Nanobody design against the toxin RelE

The target is the addiction module toxin RelE from the Patescibacteria group.

Target sequence: MRHSIAKPQFDRDIQRLKQRGKNIEKLISVISIIEQGKKLLPSLRPHKLKGEYGGCWECHIESDWLLIWEFYPNRILLIRTGSHADLFE

Starting nanobody, numbered sequentially along the chain: QVQLQESGGGLVQAGGSLRLSCAKSGRTSNIYNMGWFRQAPGKEREFVAAIHLVADITNYADSVKGRFTILRDKGMNTAYLQMNSLEPEDTAVYYCAATDVWSPHSPTFDFWGQGTQVTVSS

Backbone model:
């Protein structure tokens, strides 16, 4: 089991999603599965990222709601969450 | 260093209410969860309630659900425990606790207040 920590930008991402009325509990449920070391459902389309985010993972909380994280030996680093526009534009 | 300042404890009759406060200060930018634990004489410290300051997700011990409510201020510097319908078995020292772990179901709290006594008379 790995406890999660967050970058400051992740907290700002959370606030933006709350302002849009997104259900943060869905995100929490996915983070919990990752912390336990369990496989994410295929419908979340988890995959490794390359390039700038090399070493990071991504999954889809919803079709246009991404979570980006990185594994460490004893931690999960929460990097970003939000729409494709939020994260890449 | 994080410091936690508790207030609001005291003596109340059964059926009454109290509101505890806990303010965090110092190096607090990484504090994501605040909560309350309690310890009655001769018993182990037990979890009461916790709140995630960013997500506003709350968790409660079964023994207090429906009677206690954990809240925070808009500035995310203070957590409150509203305790209603108090019973003599709620008598304990109540401790504020905090952690820098982001997940709202964190089992580990690293920062602790000194405690405040709550006494419920029958």
């Amino acid at each position: 089991m790995r406890h999660s920590i967050a970058k400051p930008q992740f907290d700002r991402d959370i606030q933006r999603l709350k302002q849009r009325g997104k259900n943060i509990e869905k995100l929490i449920s996915v983070i919990s599965i990752i912390e336990q070391g369990k496989k994410l459902l295929p419908s979340l389309r988890p995959h490794k990222l390359k390039g700038e985010y090399g070493g990071c993972w991504e999954c889809h909380i919803e079709s246009d709601w991404l979570l980006i994280w990185e594994f460490y030996p004893n931690r999960i680093l929460l990097i970003r969450t939000g729409s494709h526009a939020d994260l890449f534009e | 260093q994080v410091q936690l300042q508790e207030s609001g404890g005291g003596l109340v009759q059964a059926g009454g209410s109290l509101r505890l406060s806990c303010a965090k200060s110092g190096r607090t930018s990484n504090i994501y969860n605040m909560g309350w634990f309690r310890q009655a004489p001769g018993k182990e410290r037990e979890f009461v309630a916790a709140i995630h300051l960013v997500a506003d997700i709350t968790n409660y011990a079964d023994s207090v659900k429906g009677r206690f409510t954990i809240l925070r201020d808009k500035g995310m510097n203070t957590a409150y425990l509203q305790m209603n319908s108090l019973e003599p078995e709620d008598t304990a020292v109540y401790y504020c606790a905090a952690t820098d772990v982001w997940s709202p179901h964190s089992p580990t709290f690293d920062f602790w207040g000194q405690g405040t006594q709550v006494t419920v008379s029958s």

All structures and outcomes are computed rather than measured, with each effect drawn from a comparison of predicted interfaces.

The first variant, A55Y/V101T/P107V, is a poorer predicted binder than the start. In CDR2, Tyr55 reaches the target's Ile14, but neighbouring Val54 loses that contact, and the binder's Asp56 and Ile57 let go of target Lys18 and Glu25. In CDR3, Thr101 rests on target His3 as valine did, and position 107 stays clear. Crowding in CDR2 may be responsible, though the swaps are not separated.

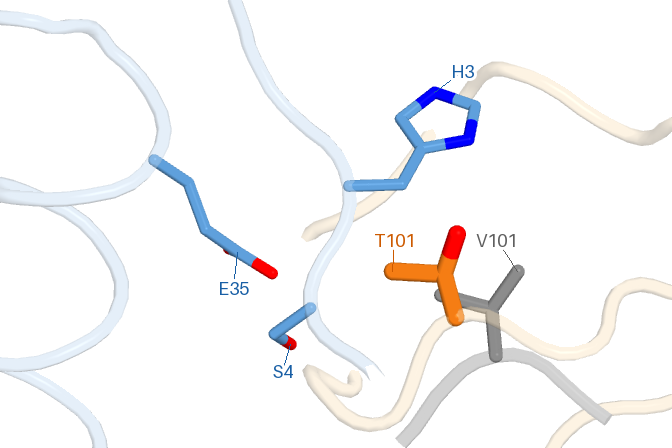
V101T beside His3, Ser4 and Glu35, with the old side chain gray, the new one orange and target residues blue. Dashes in these pictures mark polar contacts in a single prediction; only those that persist from model to model count as bonds in the text.

Y32F/W102F, also made on the starting design, is predicted to diminish binding. The binder's Trp102 lies against a broad, largely hydrophobic target patch that includes Ile5, Phe10, Ile14, Ile28, Ile31 and Leu78. Phenylalanine covers only part of it, and CDR3 loses its backbone hydrogen bonds to target Ser4. Both swaps also remove a hydrogen bond to target Asp11, so either could contribute.

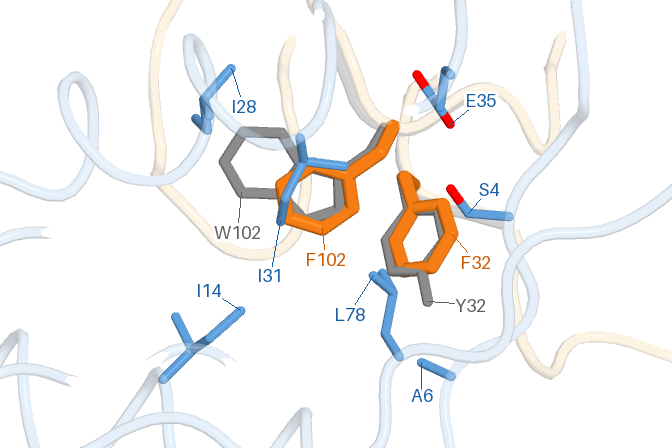
W102F and Y32F, with the old binder laid onto the new pose, near target Ser4, Ala6, Ile28 and Ile31.

Y32H is predicted to boost binding greatly and becomes the best design so far. Histidine keeps this CDR1 position's hydrogen bond to target Asp11 and adds contact with target Ala6, while the binder's Val54 now meets target Gln15. The smaller polar ring may fit more comfortably, although these modest changes do not fully explain so large a gain.

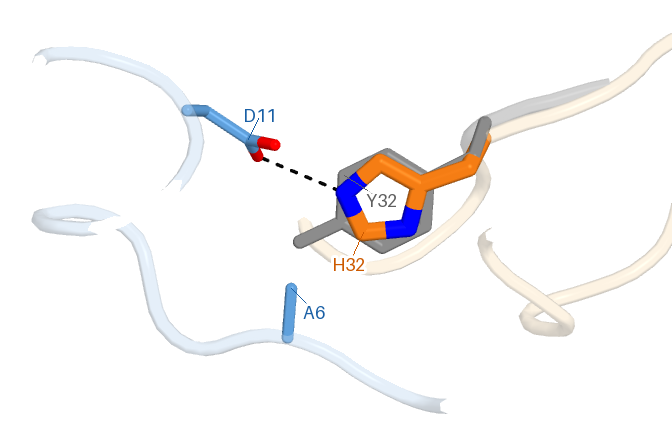
Y32H beside target Ala6 and Asp11.

Built on that design, D56K/D100M/W102S is a much poorer predicted binder. The variant cannot be placed reliably on the target, so its contacts are unknown. Serine could hardly cover the surface that the binder's Trp102 occupies, which is a plausible cause, but the swaps also remove two acidic side chains, including the partner of target Lys18.

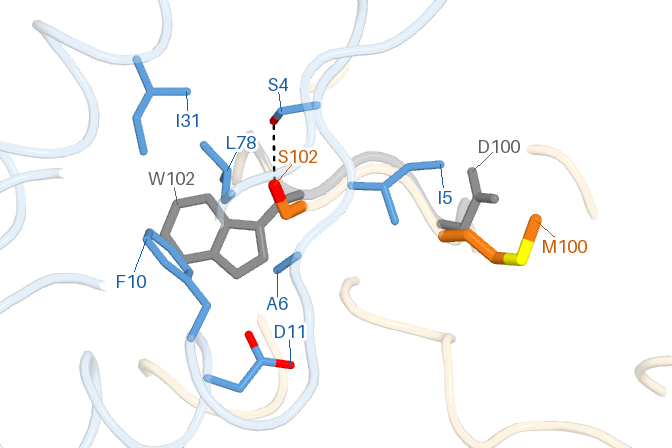
W102S and D100M near target Ser4, Ile5, Phe10, Asp11 and Leu78.

D56E/H105R gives a better predicted binder, and both swaps are carried forward. Glu56 preserves the salt bridge that aspartate made with target Lys18. Where the binder's His105 only leaned on target Ile28, arginine also forms a salt bridge with target Glu25 and a hydrogen bond with target Ser29. Its reach and positive charge seem the likelier source of the gain, though neither swap is tested alone.

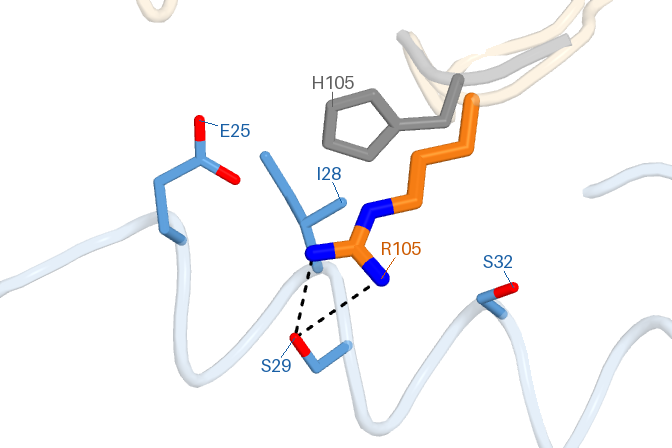
H105R beside target Glu25, Ile28, Ser29 and Ser32.

H32Y/R105D is predicted to diminish binding sharply. No dependable arrangement of the complex emerges. Aspartate at binder position 105 would put a negative charge near target Glu25, where arginine formed a salt bridge, and the return to Tyr32 undoes an earlier large gain. Both probably cost something.

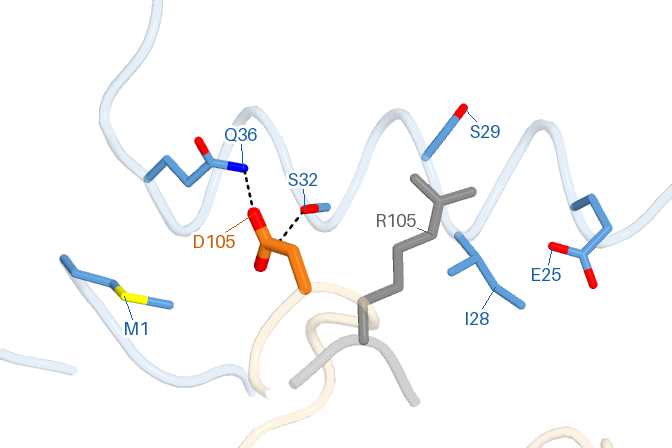
R105D near target Glu25, Ile28, Ser29 and Ser32.

With V54P/A55S/P104R, the nanobody is a far poorer predicted binder. Pro54 still touches target Asp11 and Ile14, but its backbone hydrogen bond shifts from target Lys18 to Gln15, and Ser55 takes over the bond to Lys18. Arg104 trades proline's contact with target Ile28 for a salt bridge to Glu25, and the binder's Ile57 and Arg105 leave Ile28 too. The new polar contacts apparently fail to repay the disturbance of two loops.

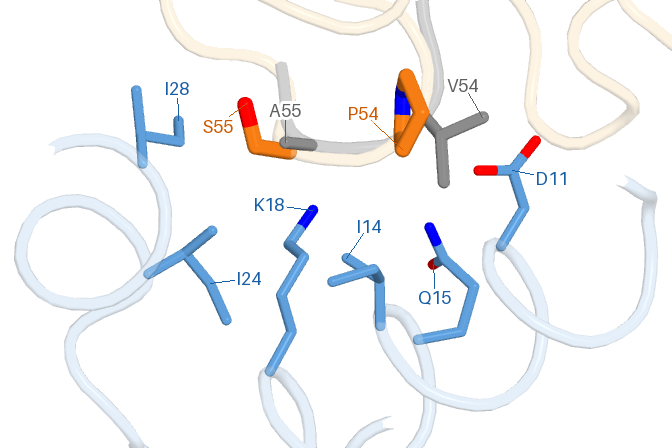
V54P and A55S near target Asp11, Ile14, Gln15, Lys18 and Ile24.

W102S/S103R/S106K is predicted to diminish binding greatly. The modelled placement is too uncertain to read contacts from. This variant again replaces the binder's Trp102 with serine, which supports a need for the large ring, although two added positive charges in CDR3 could also interfere.

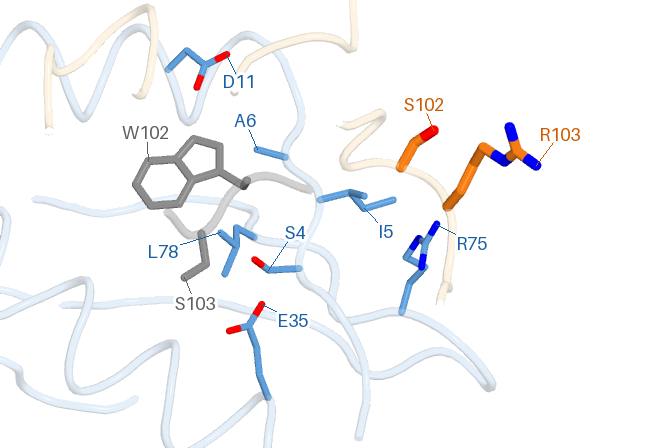
W102S and S103R, with the variant laid onto the earlier design's pose, near target Ser4, Asp11, Glu35 and Arg75.

S103A/P104I makes a poorer predicted binder. Ala103 keeps the backbone hydrogen bond to target Ser4 and gains contact with target Ile31, but Ile104 finds no lasting partner where proline rested on target Ile28. The binder's Trp102 also slips off target Ile5. Proline's rigid ring may help shape this stretch of CDR3, though the pair of swaps leaves that unproven.

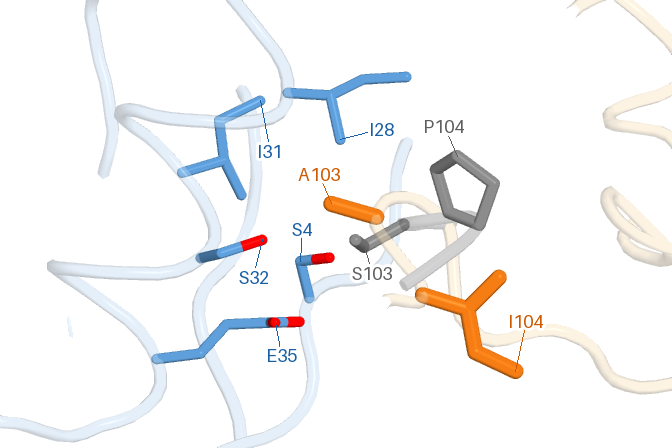
S103A and P104I near target Ser4, Ile28, Ile31, Ser32 and Glu35.

H32Y/R105H, which restores two starting residues, is a much poorer predicted binder than the best design so far. Tyr32 now bonds to the backbone of target Ala6, whereas histidine bonded to target Asp11. His105 retains contact with target Ile28 but lacks arginine's links to Glu25 and Ser29. Since the variant differs from the start only by D56E, that swap alone seems unable to sustain the progress made.

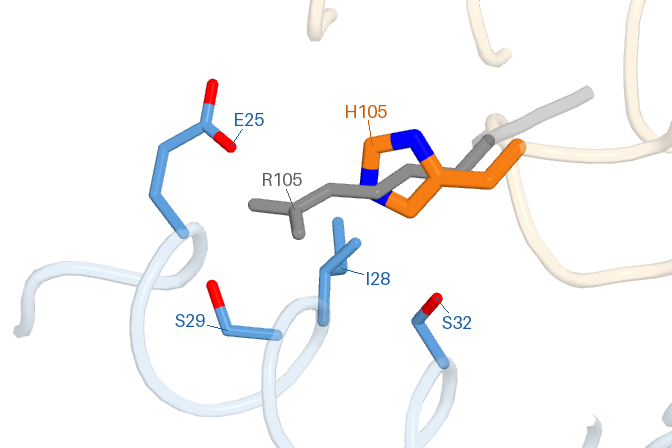
R105H beside target Glu25, Ile28, Ser29 and Ser32.

S103L leaves predicted binding about unchanged and is not adopted here. Leucine spreads across Ile28, Ile31, Ser32 and Glu35 on a target helix, but serine's backbone hydrogen bond to target Ser4 disappears. The binder's Ile57 and Arg105 also give up packing against that helix, so gains and losses may cancel.

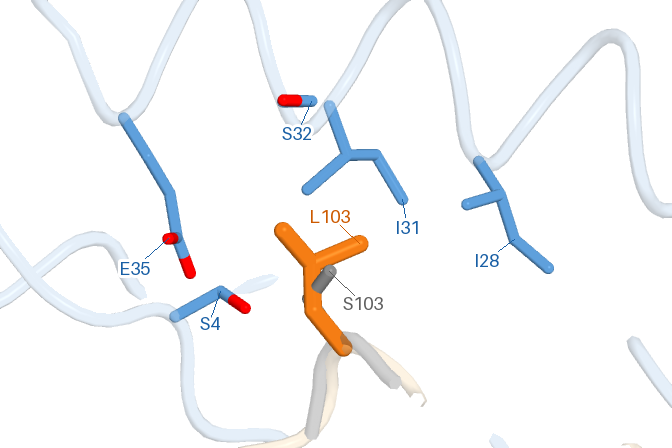
S103L beside target Ser4, Ile28, Ile31, Ser32 and Glu35.

A55T/S103L/T108L is predicted to boost binding and becomes the best design so far. Leu103 covers the same helical surface, this time with the backbone bond to target Ser4 intact. Leu108 lies against target His3, replacing threonine's hydrogen bond, while Thr55 only grazes the target, as alanine did. Because S103L alone makes little difference, the gain appears to need one or both of the other swaps, perhaps acting with it.

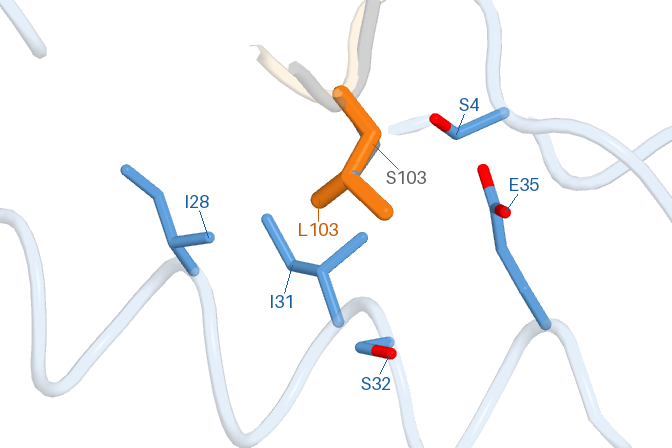
S103L, within the triple swap, beside target Ser4, Ile28, Ile31, Ser32 and Glu35.

V101G/P104I yields a far poorer predicted binder. Gly101 exchanges valine's packing on target His3 for a backbone hydrogen bond, and Ile104 again loses proline's contact with target Ile28. Between them, Trp102 stops packing against target Ser4 and Ile5, and Leu103 loses its backbone bond. Adding glycine while removing proline plausibly loosens the loop that positions the tryptophan.

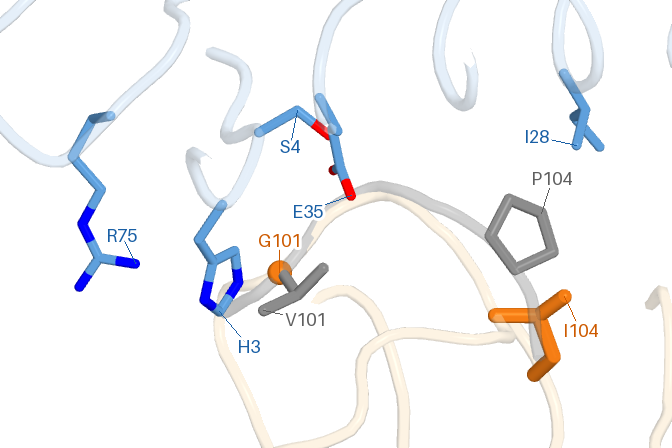
V101G and P104I near target His3, Ser4, Ile28, Glu35 and Arg75.

E56K has essentially no effect on predicted binding, and Glu56 stays. The salt bridge to target Lys18 vanishes, and the new lysine makes no lasting contact. Tolerance of a full charge reversal suggests that this bridge contributes little, as is common for ion pairs exposed to water.

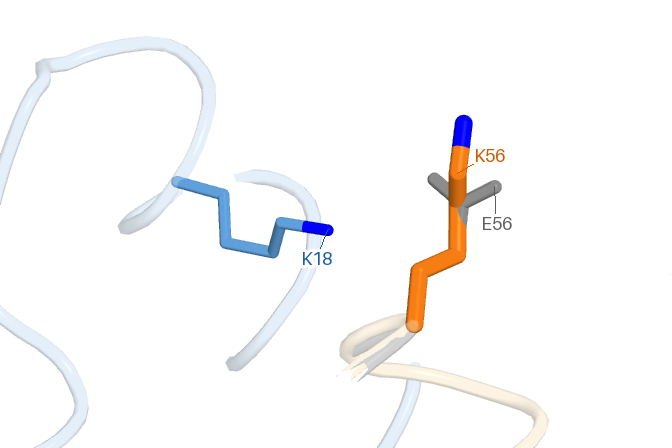
E56K beside target Lys18.

V101T is about as good a predicted binder as the best design so far, which keeps its valine. Threonine has a similar branched shape and sits against target His3 in the same way, which probably explains the tolerance. The binder's Leu103 loses its backbone bond to target Ser4 at no evident cost.

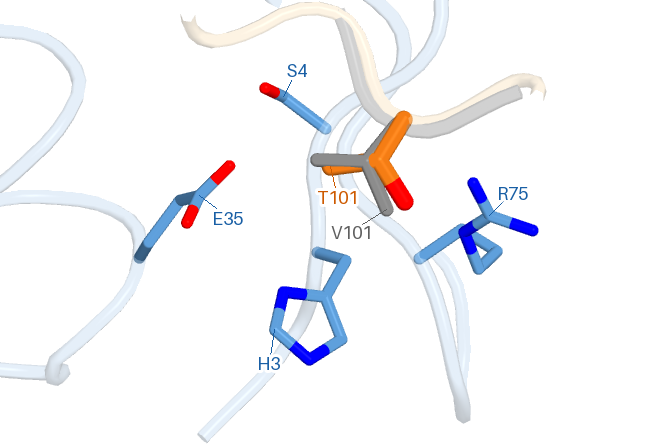
V101T near target His3, Ser4, Glu35 and Arg75.

V54A/T55W/I57V is predicted to diminish binding substantially. Ala54 gives up most of valine's contact with target Asp11, Ile14 and Lys18. Trp55 moves onto that surface and hydrogen bonds to Asp11, while Val57 stays off the target. Meanwhile the binder's His32 loses its own bond to Asp11, and Glu56 loses its salt bridge. The bulky ring may displace a more favorable arrangement, despite its many contacts.

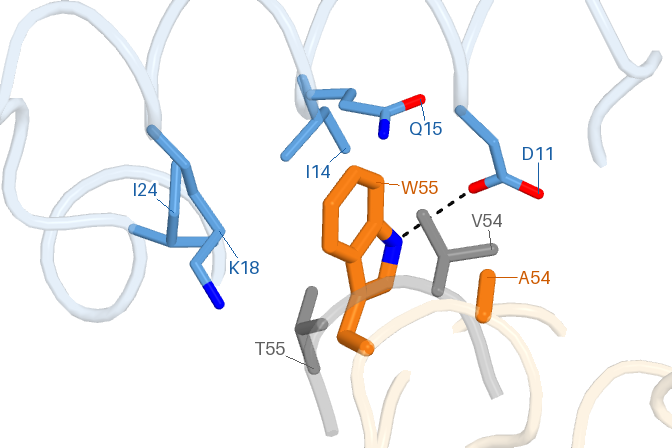
T55W and V54A near target Asp11, Ile14, Gln15, Lys18 and Ile24.

E56D/V101L/L103S is a poorer predicted binder. Ser103 surrenders leucine's packing on the target helix along with the backbone bond to target Ser4, and the shorter Asp56 scarcely reaches target Lys18. Leu101 keeps contact with target His3 and extends to Arg75, which loses its salt bridge to the binder's Asp100. Lost packing at position 103 is a reasonable suspect, but the changes around Arg75 may share the blame.

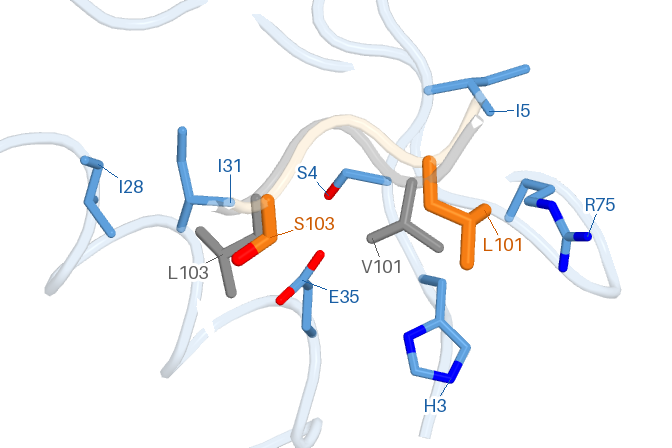
L103S and V101L near target His3, Ser4, Ile28, Ile31, Glu35 and Arg75.

The best design overall carries Y32H/A55T/D56E/S103L/H105R/T108L. It is a far better predicted binder than the start, and its interface is modelled with confidence.

Final sequence: QVQLQESGGGLVQAGGSLRLSCAKSGRTSNIHNMGWFRQAPGKEREFVAAIHLVTEITNYADSVKGRFTILRDKGMNTAYLQMNSLEPEDTAVYYCAATDVWLPRSPLFDFWGQGTQVTVSS

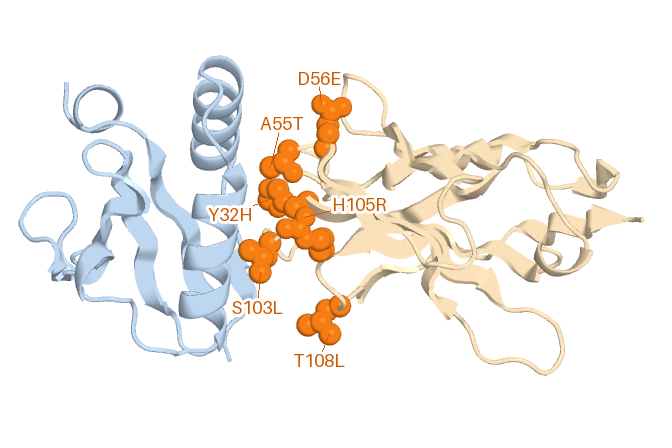
The whole final complex, with the target pale blue, the binder pale orange and side chains that differ from the start as orange spheres.

The predictions favor a binder built around Trp102, whose ring covers the target's hydrophobic patch and bonds to target Asp11 while its backbone pairs with target Ser4. Around it they favor a small branched residue, valine or threonine, at 101 against target His3, and proline at 104 against target Ile28. Leucines at 103 and 108, facing the target helix and His3 respectively, are favored as a set with Thr55.

At binder position 32, histidine beside target Asp11 gives the clearest gain from a single swap. Arginine at 105, paired with target Glu25, and valine at 54, against target Ile14, also appear useful, though that evidence comes from combined swaps. The charge at 56 seems to matter little. The changes to avoid, all seen in combination with others, are shrinking Trp102, replacing Pro104 or Arg105, putting glycine at 101 and placing a large aromatic ring at 55.